# A nanobody against a CRISPR-associated protein from Endozoicomonas montiporae

The nanobody covers a surface made of the end of a helix, the loop that follows it and neighbouring β-strands. This surface belongs to a CRISPR-associated protein from Endozoicomonas montiporae, whose sequence here may represent a single domain.

Target sequence: MAVYLITRHPGAVKWAKETGLFFNQTIQHIDFQPFQHGDKVYGLLPVHLAARVCDLGAEYWHLCIDVPEHKRGQELTLQEMERFNARFERFHVTLSQ

Starting nanobody: QVQLVETGGGLVQTGGSLRLSCKASGRTSSISGMGWFRQAPGKERDFVAKIAWDNGFTTYADSVKGRFTISRDNASNMVYLLMNNLKPEDTAVYYCAAFVLRRIGSSSIPAKRYWGQGTQVTVSS

This is the structural model for those sequences.
């Protein structure tokens, strides 16, 4: 089982290092790895890439933050990420027929 | 709740070594990992290293890779930081941290970080 962090945001990488979550691999590129069933993918993927992760049998975990309107688009500190309930939520995403 | 007590800080010359220790007590069964942070005068608290409690996987800040080693002793609820080749810029108060993760529904939420009181490390020229 491999645990991936897939993001281009240095702030998200820094946040992940400073939490109790651990990742075997950190990937910036959007090309898919040959994921195995039971692998975990943590990230901020667009919905169609999240769907592909799920289609390959891996779990997709999305970085969610309850960002207040006045902070949208701004770089968040570690304390702000914690205050705004930064968390990973698991989604099962499928492409409609 | 978790209580953390750091020991092993002190004054050391550039190039020297020091080993910090941290003992966790209280509700330690919920700990998912432990680590070290440091705060230099006038700066924000910064990540140093962490270790997963179950499998021993480690993560280091880039500034300490190759010089610092984190280790754990699950039986005694201890975490250690061996600091080699110390530099004046390593001067800081070092804080032990314990991480608790909770799964709430489909989420993995950092439920709490617990902090020790800190131990001073001073590296002289």
């Amino acid at each position: 089982m491999a645990v991936y962090l897939i993001t281009r945001h240095p702030g998200a990488v820094k946040w992940a290092k400073e939490t109790g979550l651990f990742f075997n691999q950190t990937i910036q590129h959007i090309d898919f790895q040959p994921f195995q069933h039971g692998d975990k993918v943590y990230g901020l993927l667009p919905v169609h890439l999240a769907a592909r992760v799920c289609d390959l049998g891996a779990e997709y975990w999305h970085l969610c933050i309850d960002v207040p309107e006045h902070k949208r688009g701004q770089e968040l500190t570690l304390q702000e990420m914690e205050r705004f309930n930064a968390r990973f939520e698991r989604f099962h995403v499928t492409l409609s027929q | 709740q978790v209580q953390l007590v750091e020991t092993g800080g002190g004054l050391v010359q550039t190039g020297g070594s020091l080993r910090l220790s941290c003992k966790a007590s209280g509700r330690t069964s919920s700990i998912s990992g432990m680590g070290w942070f440091r705060q230099a005068p006038g700066k924000e608290r910064d990540f140093v290293a962490k270790i997963a409690w179950d499998n021993g996987f480690t993560t280091y800040a880039d500034s300490v890779k190759g010089r610092f080693t984190i280790s754990r002793d699950n039986a005694s609820n201890m975490v250690y930081l061996l600091m080699n080749n110390l530099k004046p810029e390593d001067t800081a108060v070092y804080y032990c941290a314990a991480f608790v993760l909770r799964r709430i529904g489909s989420s993995s939420i950092p439920a709490k970080r617990y902090w020790g009181q800190g131990t001073q490390v001073t590296v002289s020229s």

All structures and outcomes below are model predictions, with no experiment behind them. Residues are numbered sequentially along each chain, without an antibody numbering scheme. Each design is made from, and compared with, the best nanobody so far, called the parent.

## The helix end and its loop

The first design swaps Ala52 to Asn, Phe99 to Leu, Leu101 to Phe and Ser106 to Arg. In the parent, Ala52 touches target Phe22, Phe99 and Leu101 cover the target loop from Thr19 to Leu21, and Ser106 pairs its backbone with that of target Arg90. The design is predicted to bind much worse. It has no reliable docked structure, so the loss cannot be traced to one swap.

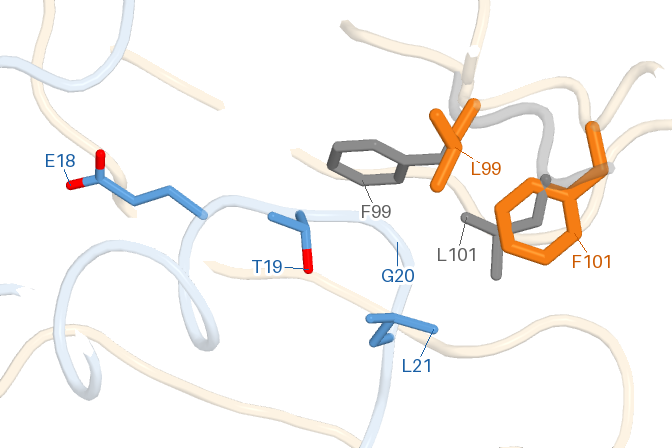
Phe99 to Leu and Leu101 to Phe, overlaid on the parent's pose near target Glu18 to Leu21, with old side chains gray, new ones orange and target residues blue. Each close-up shows one of several predicted models, with close polar atoms joined by dashes; the text counts only contacts that most of the models share.

Next come Lys50 to Leu, Phe57 to Asp and Leu101 to Phe. Lys50, in CDR2, hydrogen-bonds to the backbone of target Ala16, Lys17, Thr19 and Leu21, while Phe57 rests on target Phe22 and Leu101 on the loop. Predicted affinity decreases sharply, and the binding mode is uncertain. Lysine suits the free carbonyls at the end of a helix, so losing it may contribute, as may placing a charge beside Phe22.

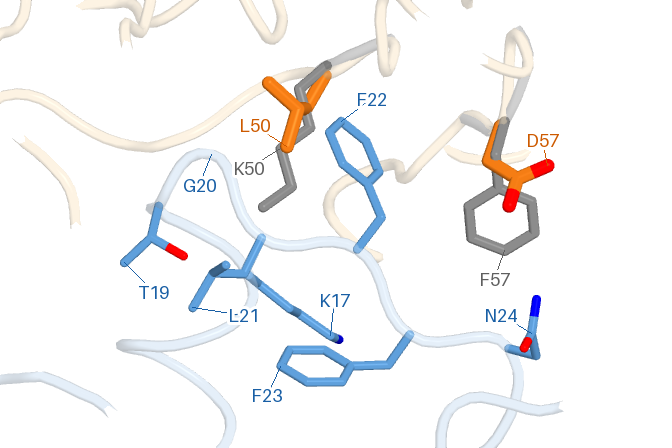
Lys50 to Leu and Phe57 to Asp, overlaid on the parent's pose beside target Lys17 and Thr19 to Asn24.

Lys50 to Asp and Phe99 to His alter that same lysine and the ring lying on target Thr19 and Gly20. This design scores far below the parent and cannot be placed with confidence. A carboxylate would probably repel the carbonyl oxygens that the lysine attracts.

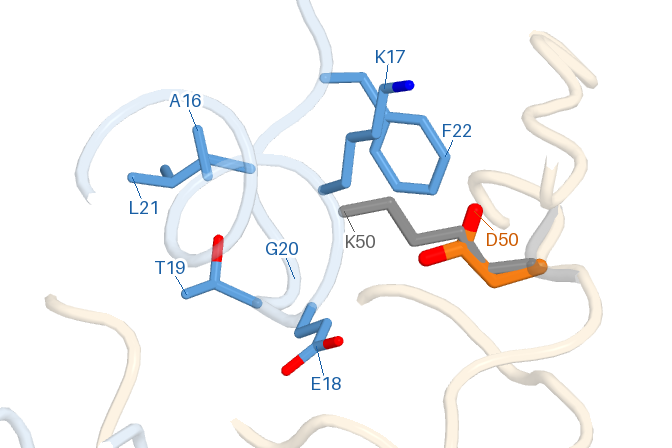
Lys50 to Asp, overlaid on the parent's pose at target Ala16 to Phe22.

## Between the strand and the loop

Ser107 to Arg changes a CDR3 residue that only grazes target Trp61, Phe88 and Glu89. Predicted affinity is essentially unchanged, and the parent stays. The arginine grazes the same residues, apparently gaining nothing from its length.

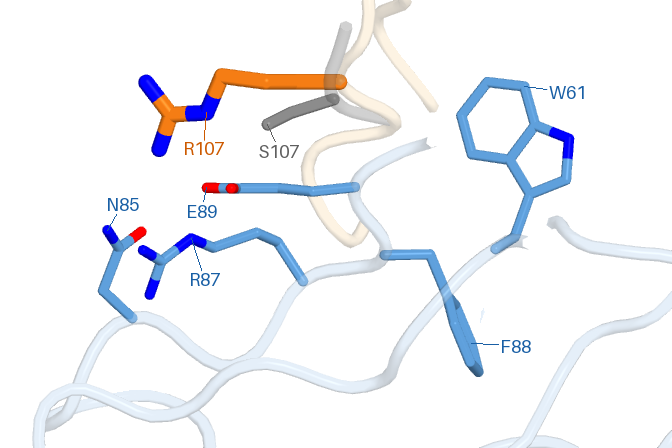
Ser107 to Arg near target Trp61, Arg87, Phe88 and Glu89.

Another design combines Phe99 to Tyr, over the target loop, with Ser106 to Glu and Ser108 to Ala, where the backbone pairs with target Arg90 and Phe88 respectively. The predicted effect is negative. No dependable pose emerges, but since backbone pairing does not require serine, the added hydroxyl or charge may be responsible.

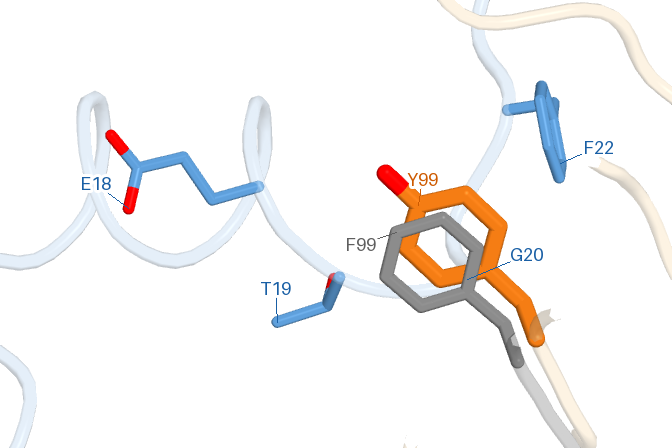
Phe99 to Tyr beside target Glu18, Thr19, Gly20 and Phe22.

Phe99 to Ser, Arg103 to Leu, Ser106 to Tyr and Ser107 to Lys all fall in CDR3. Phe99 covers the target loop, Ser106 pairs with the strand, and the other two brush target Trp61. Together they are predicted to weaken binding greatly. The new contacts are unresolved, though serine is probably too small and polar to replace the ring.

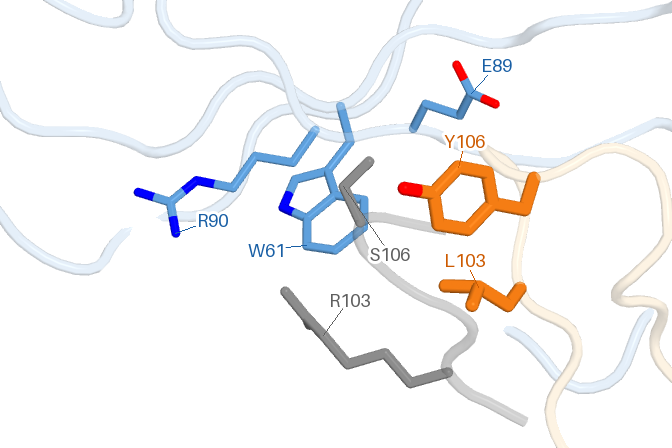
Arg103 to Leu and Ser106 to Tyr, overlaid on the parent's pose by target Trp61, Glu89 and Arg90.

Phe99 to Lys and Ser106 to Asn again involve the contacts with target Thr19, Gly20 and Arg90. The pair scores far below the parent, with no settled binding mode. Burying a charge where phenylalanine meets the loop is a plausible cost.

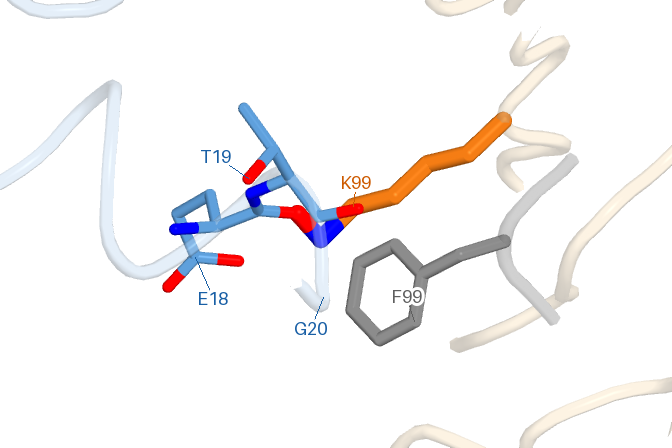
Phe99 to Lys next to target Glu18, Thr19 and Gly20.

## The flanks of the loop

Thr58 to Ser trims a CDR2 residue that has no lasting contact with the target. The predicted effect is neutral, and the swap is not kept. Serine makes no steady contact either, and Lys50 loses its bond to target Ala16 at no evident cost.

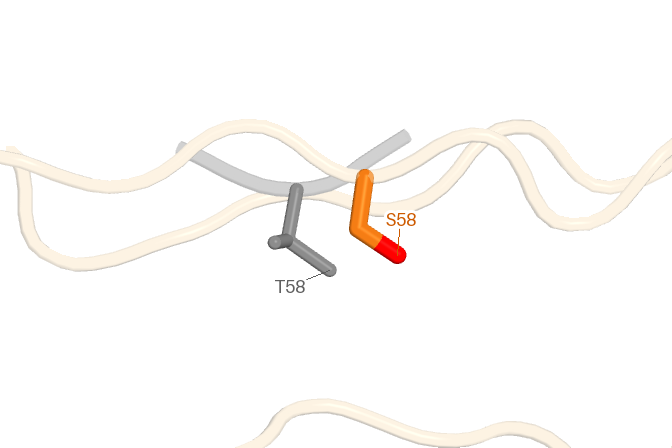
Thr58 to Ser, with no target residue near enough to be drawn.

Phe99 to Lys, Leu101 to Phe, Ser107 to Thr and Arg113 to Lys are then tried together. The first two positions lie on the target loop, Ser107 skims the strand, and Arg113 forms a salt bridge with target Glu82. Predicted affinity decreases steeply. Without a trustworthy structure the cause stays open, although Lys99 and Phe101 both recur from earlier losses.

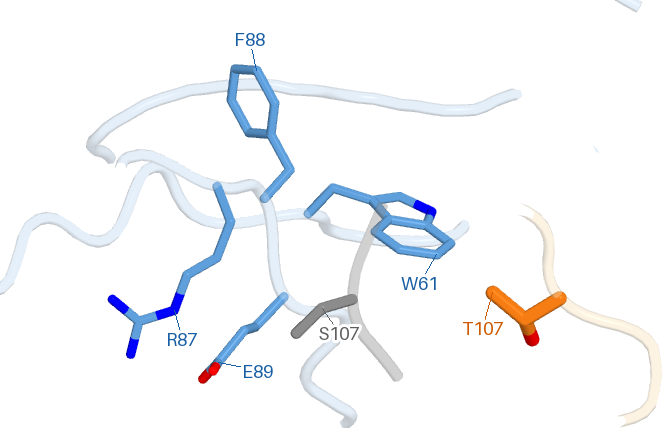
Ser107 to Thr, overlaid on the parent's pose near target Trp61 and Arg87 to Glu89.

The next design swaps Asn55 to Glu, Phe57 to Ile and Leu101 to Gln. Asn55 has no steady partner, Phe57 touches target Phe22, and Leu101 lies against target Gly20 and Leu21. It is predicted to bind better and becomes the parent. Ile57 contacts target Met1, Val3, Phe22, Phe23 and Asn24, and nearby Thr59 gains a hydrogen bond to the backbone of target Phe23. Glu55 remains free, and Gln101 hardly reaches Gly20. The smaller, branched isoleucine may let CDR2 settle closer, although its effect is not isolated.

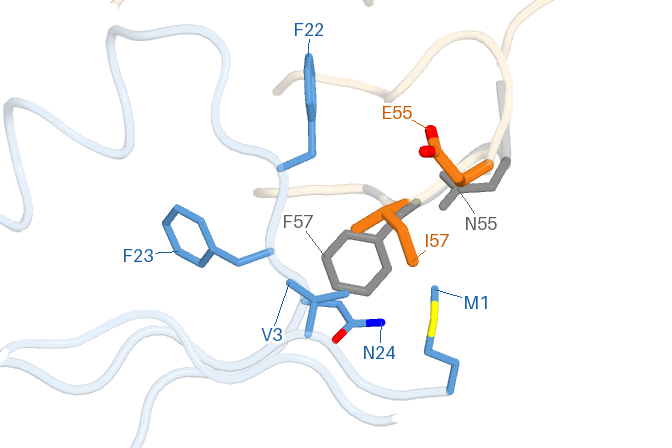
Phe57 to Ile and Asn55 to Glu by target Met1, Val3 and Phe22 to Asn24, with the old binder overlaid on the new pose.

## The strand edge and nearby aromatic residues

Ser107 to Arg is tried in this parent, where the serine lightly touches target Phe88 and Glu89. The design scores level with the parent and is set aside. Arg107 now forms a salt bridge with target Glu89, but the bridge from Arg113 to target Glu82 disappears, so the changes may cancel.

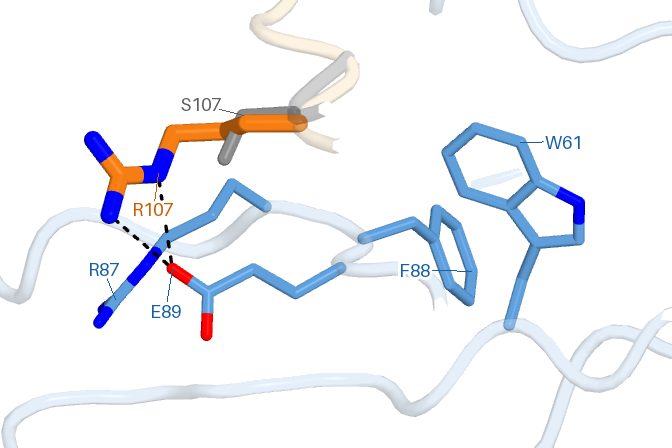
Ser107 to Arg beside target Trp61 and Arg87 to Glu89.

Phe99 to Asn and Pro110 to Lys replace the ring on target Thr19, Gly20 and Phe22 and a proline just within reach of target Trp15 and Ala86. The predicted effect is strongly negative. No pose is convincing, and both swaps probably bring polar groups to a surface better suited to nonpolar ones.

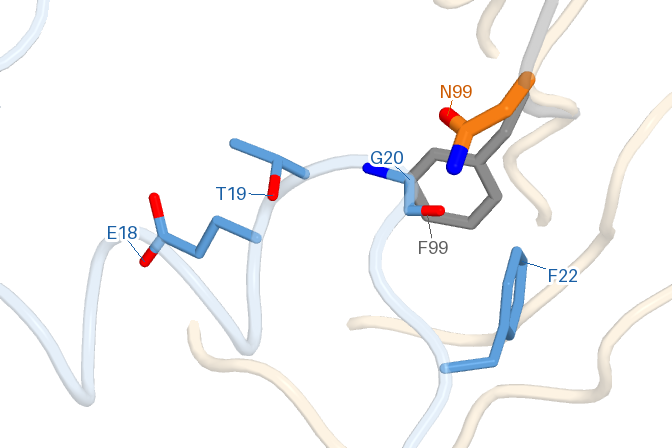
Phe99 to Asn, overlaid on the parent's pose at target Thr19, Gly20 and Phe22.

Ser108 to Leu changes a residue whose contact is a backbone hydrogen bond with target Phe88. Predicted affinity increases, and the swap is carried forward. Leucine keeps that bond and lays its side chain against target Tyr42 and Trp61. Elsewhere, Gln101 bonds to the backbone of target Gly20, and Pro110 settles against target Trp15. The gain belongs to this single swap, most likely because it buries aromatic surface that serine leaves uncovered.

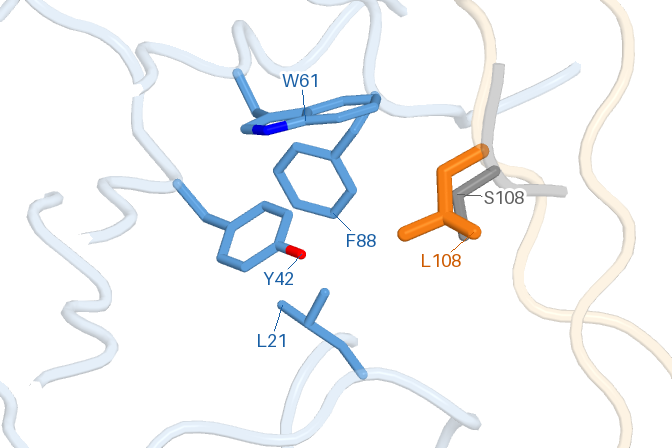
Ser108 to Leu among target Leu21, Tyr42, Trp61 and Phe88.

## Around target Phe22

Lys50 to Phe, Ala52 to Tyr, Thr58 to Asn and Ser106 to Arg come together. Lys50 caps the target helix, Ala52 touches target Phe22, Thr58 brushes target Phe23 and Asn24, and Ser106 pairs with target Arg90. The design is predicted to bind about as well as the parent, which is retained. The nanobody shifts: Phe50 lies on target Phe22, Tyr52 meets target Met1 and Lys40, and framework Phe47 reaches target Phe22 and Asn24. This new packing may offset the hydrogen bonds lost at positions 50 and 106.

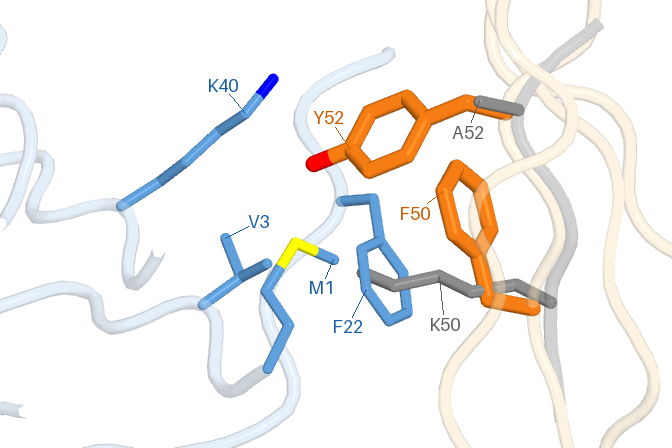
Lys50 to Phe and Ala52 to Tyr near target Met1, Val3, Phe22 and Lys40, with the old binder overlaid on the new pose.

Phe99 to Leu, on its own, replaces the ring covering target Thr19, Gly20 and Phe22. Predicted affinity holds steady, and the parent keeps its phenylalanine. Leucine still touches Thr19 and Phe22, suggesting that nonpolar bulk matters more here than aromaticity.

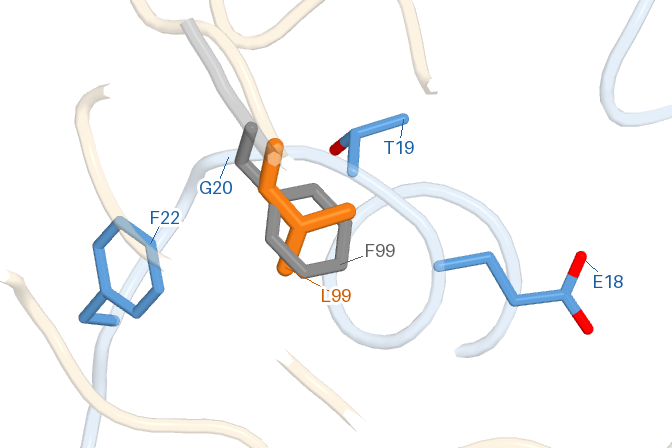
Phe99 to Leu beside target Thr19, Gly20 and Phe22.

Another design swaps Lys50 to Glu, Glu55 to Tyr, Ser107 to Leu and Leu108 to Asp. In the parent, Lys50 binds the helix end, Glu55 touches target Met1, Ser107 skims the strand, and Leu108 covers target Tyr42 and Trp61. The combination is predicted to weaken binding severely and yields no credible pose. Acids facing backbone carbonyls and an aromatic patch are the likeliest causes.

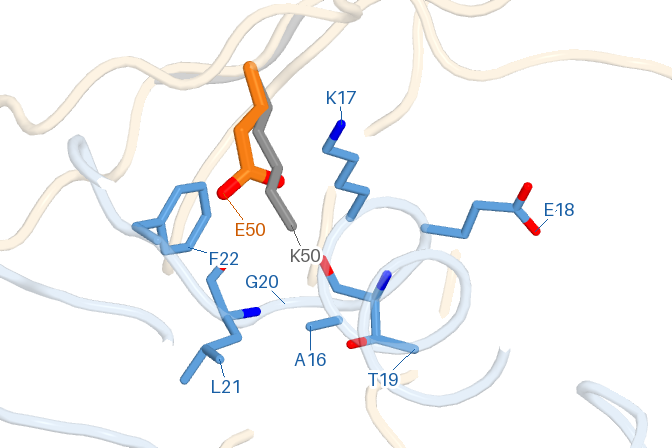
Lys50 to Glu, overlaid on the parent's pose at target Ala16 to Phe22.

## The surface between target Trp15 and Phe88

Ser106 to Asn and Pro110 to Phe change the backbone partner of target Arg90 and a proline resting on target Trp15, Thr19 and Gly20. The design scores above the parent and replaces it. Phe110 keeps those contacts and extends to target Leu21 and Phe88, while Asn106 keeps the backbone bond and also leans on Arg90. The larger ring plausibly fills a hydrophobic hollow between helix and strand, though either swap may contribute.

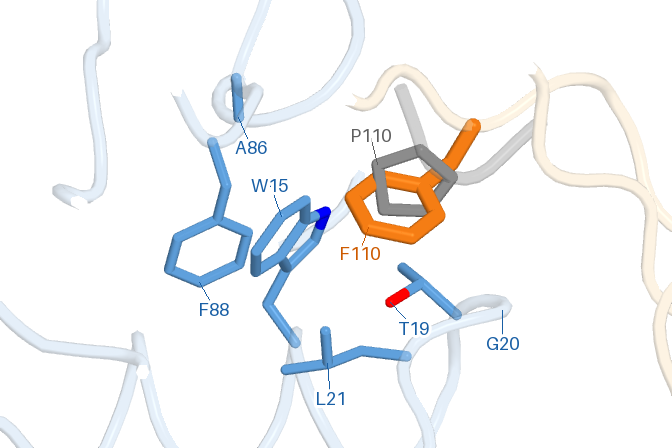
Pro110 to Phe among target Trp15, Thr19, Gly20, Leu21 and Phe88.

Ser32 to Asp, Ser107 to Arg, Ala111 to Asp and Arg113 to Lys follow. Ser32 grazes the target loop, Ser107 grazes the strand, and Ala111 has no steady contact. Arg113 bonds to the backbone of target Glu18 and, in this parent, bridges to target Glu82. The predicted effect is positive, and all four swaps are kept. Arg107 forms a salt bridge with target Glu89 while lying against the like-charged target Arg87. Lys113 keeps only the Glu18 bond, and the aspartates make little or no contact. Since Arg107 alone is neutral in earlier parents, the contacts do not fully explain the gain.

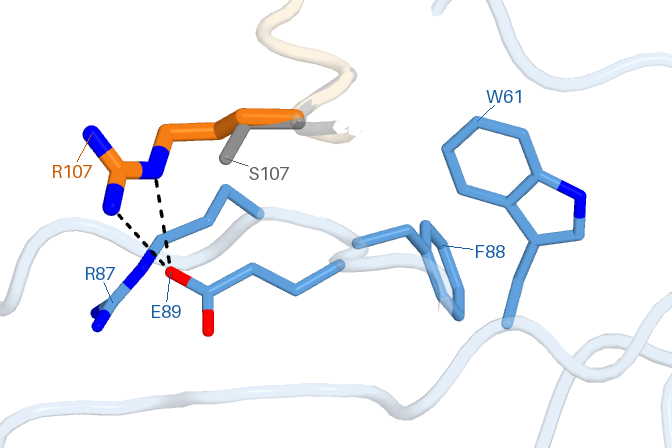
Ser107 to Arg near target Trp61, Arg87, Phe88 and Glu89.

A further design swaps Asp32 to Gly, Leu108 to Phe, Ile109 to Val and Phe110 to His. Asp32 and Ile109 just reach target Phe22 and Arg87 respectively, Leu108 covers target Trp61, and Phe110 spans the gap from target Trp15 to Phe88. It is predicted to bind much worse. His110 retains only target Thr19, whereas Phe108 adds contacts with target Gly20 and Leu21. Gln101 also loses its bond to Gly20. The more polar histidine probably leaves the hollow poorly filled, and the larger residue at 108 may crowd it.

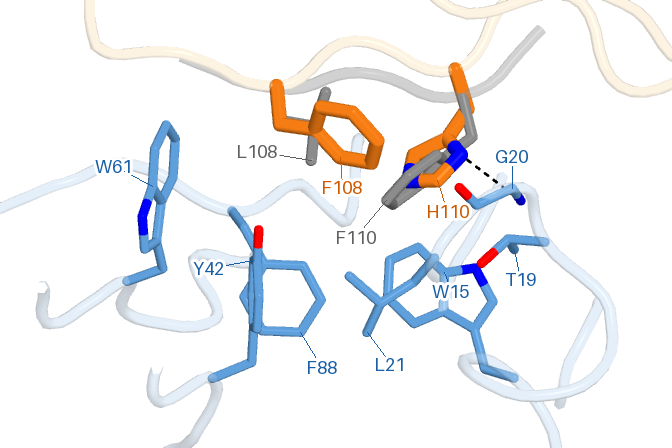
Phe110 to His and Leu108 to Phe among target Trp15, Thr19 to Leu21, Trp61 and Phe88.

## The whole interface

The best design carries Asp32, Glu55, Ile57, Gln101, Asn106, Arg107, Leu108, Phe110, Asp111 and Lys113. It is predicted to bind far better than the starting nanobody, and its interface is modelled with confidence.

Final nanobody: QVQLVETGGGLVQTGGSLRLSCKASGRTSSIDGMGWFRQAPGKERDFVAKIAWDEGITTYADSVKGRFTISRDNASNMVYLLMNNLKPEDTAVYYCAAFVQRRIGNRLIFDKKYWGQGTQVTVSS

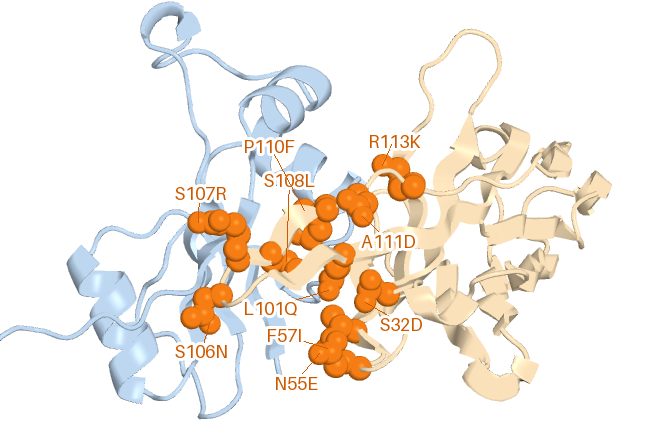
The final complex, with the target pale blue, the binder pale orange and side chains that differ from the start as orange spheres.

The predictions favor a binder that combines hydrogen bonds to the target's backbone with nonpolar packing beside them. In CDR2, Lys50 caps the helix, Thr59 bonds to target Phe23, and a branched hydrophobic residue at 57 lies against target Val3 and Phe22. In CDR3, positions 106 and 108 pair with the target strand. The favored side chains there are leucine at 108 against target Trp61, phenylalanine at 110 between target Trp15 and Phe88, and phenylalanine or leucine at 99 over the loop. A salt bridge from position 107 brings no predicted gain alone.

The predictions disfavor designs with acids at 50, 57 or 108, polar or charged residues at 99 or 110, or phenylalanine at 101, although each of these appears only alongside other swaps. Lys50 is best retained: the only design that replaces it without a predicted loss also shifts the pose and supplies new aromatic packing.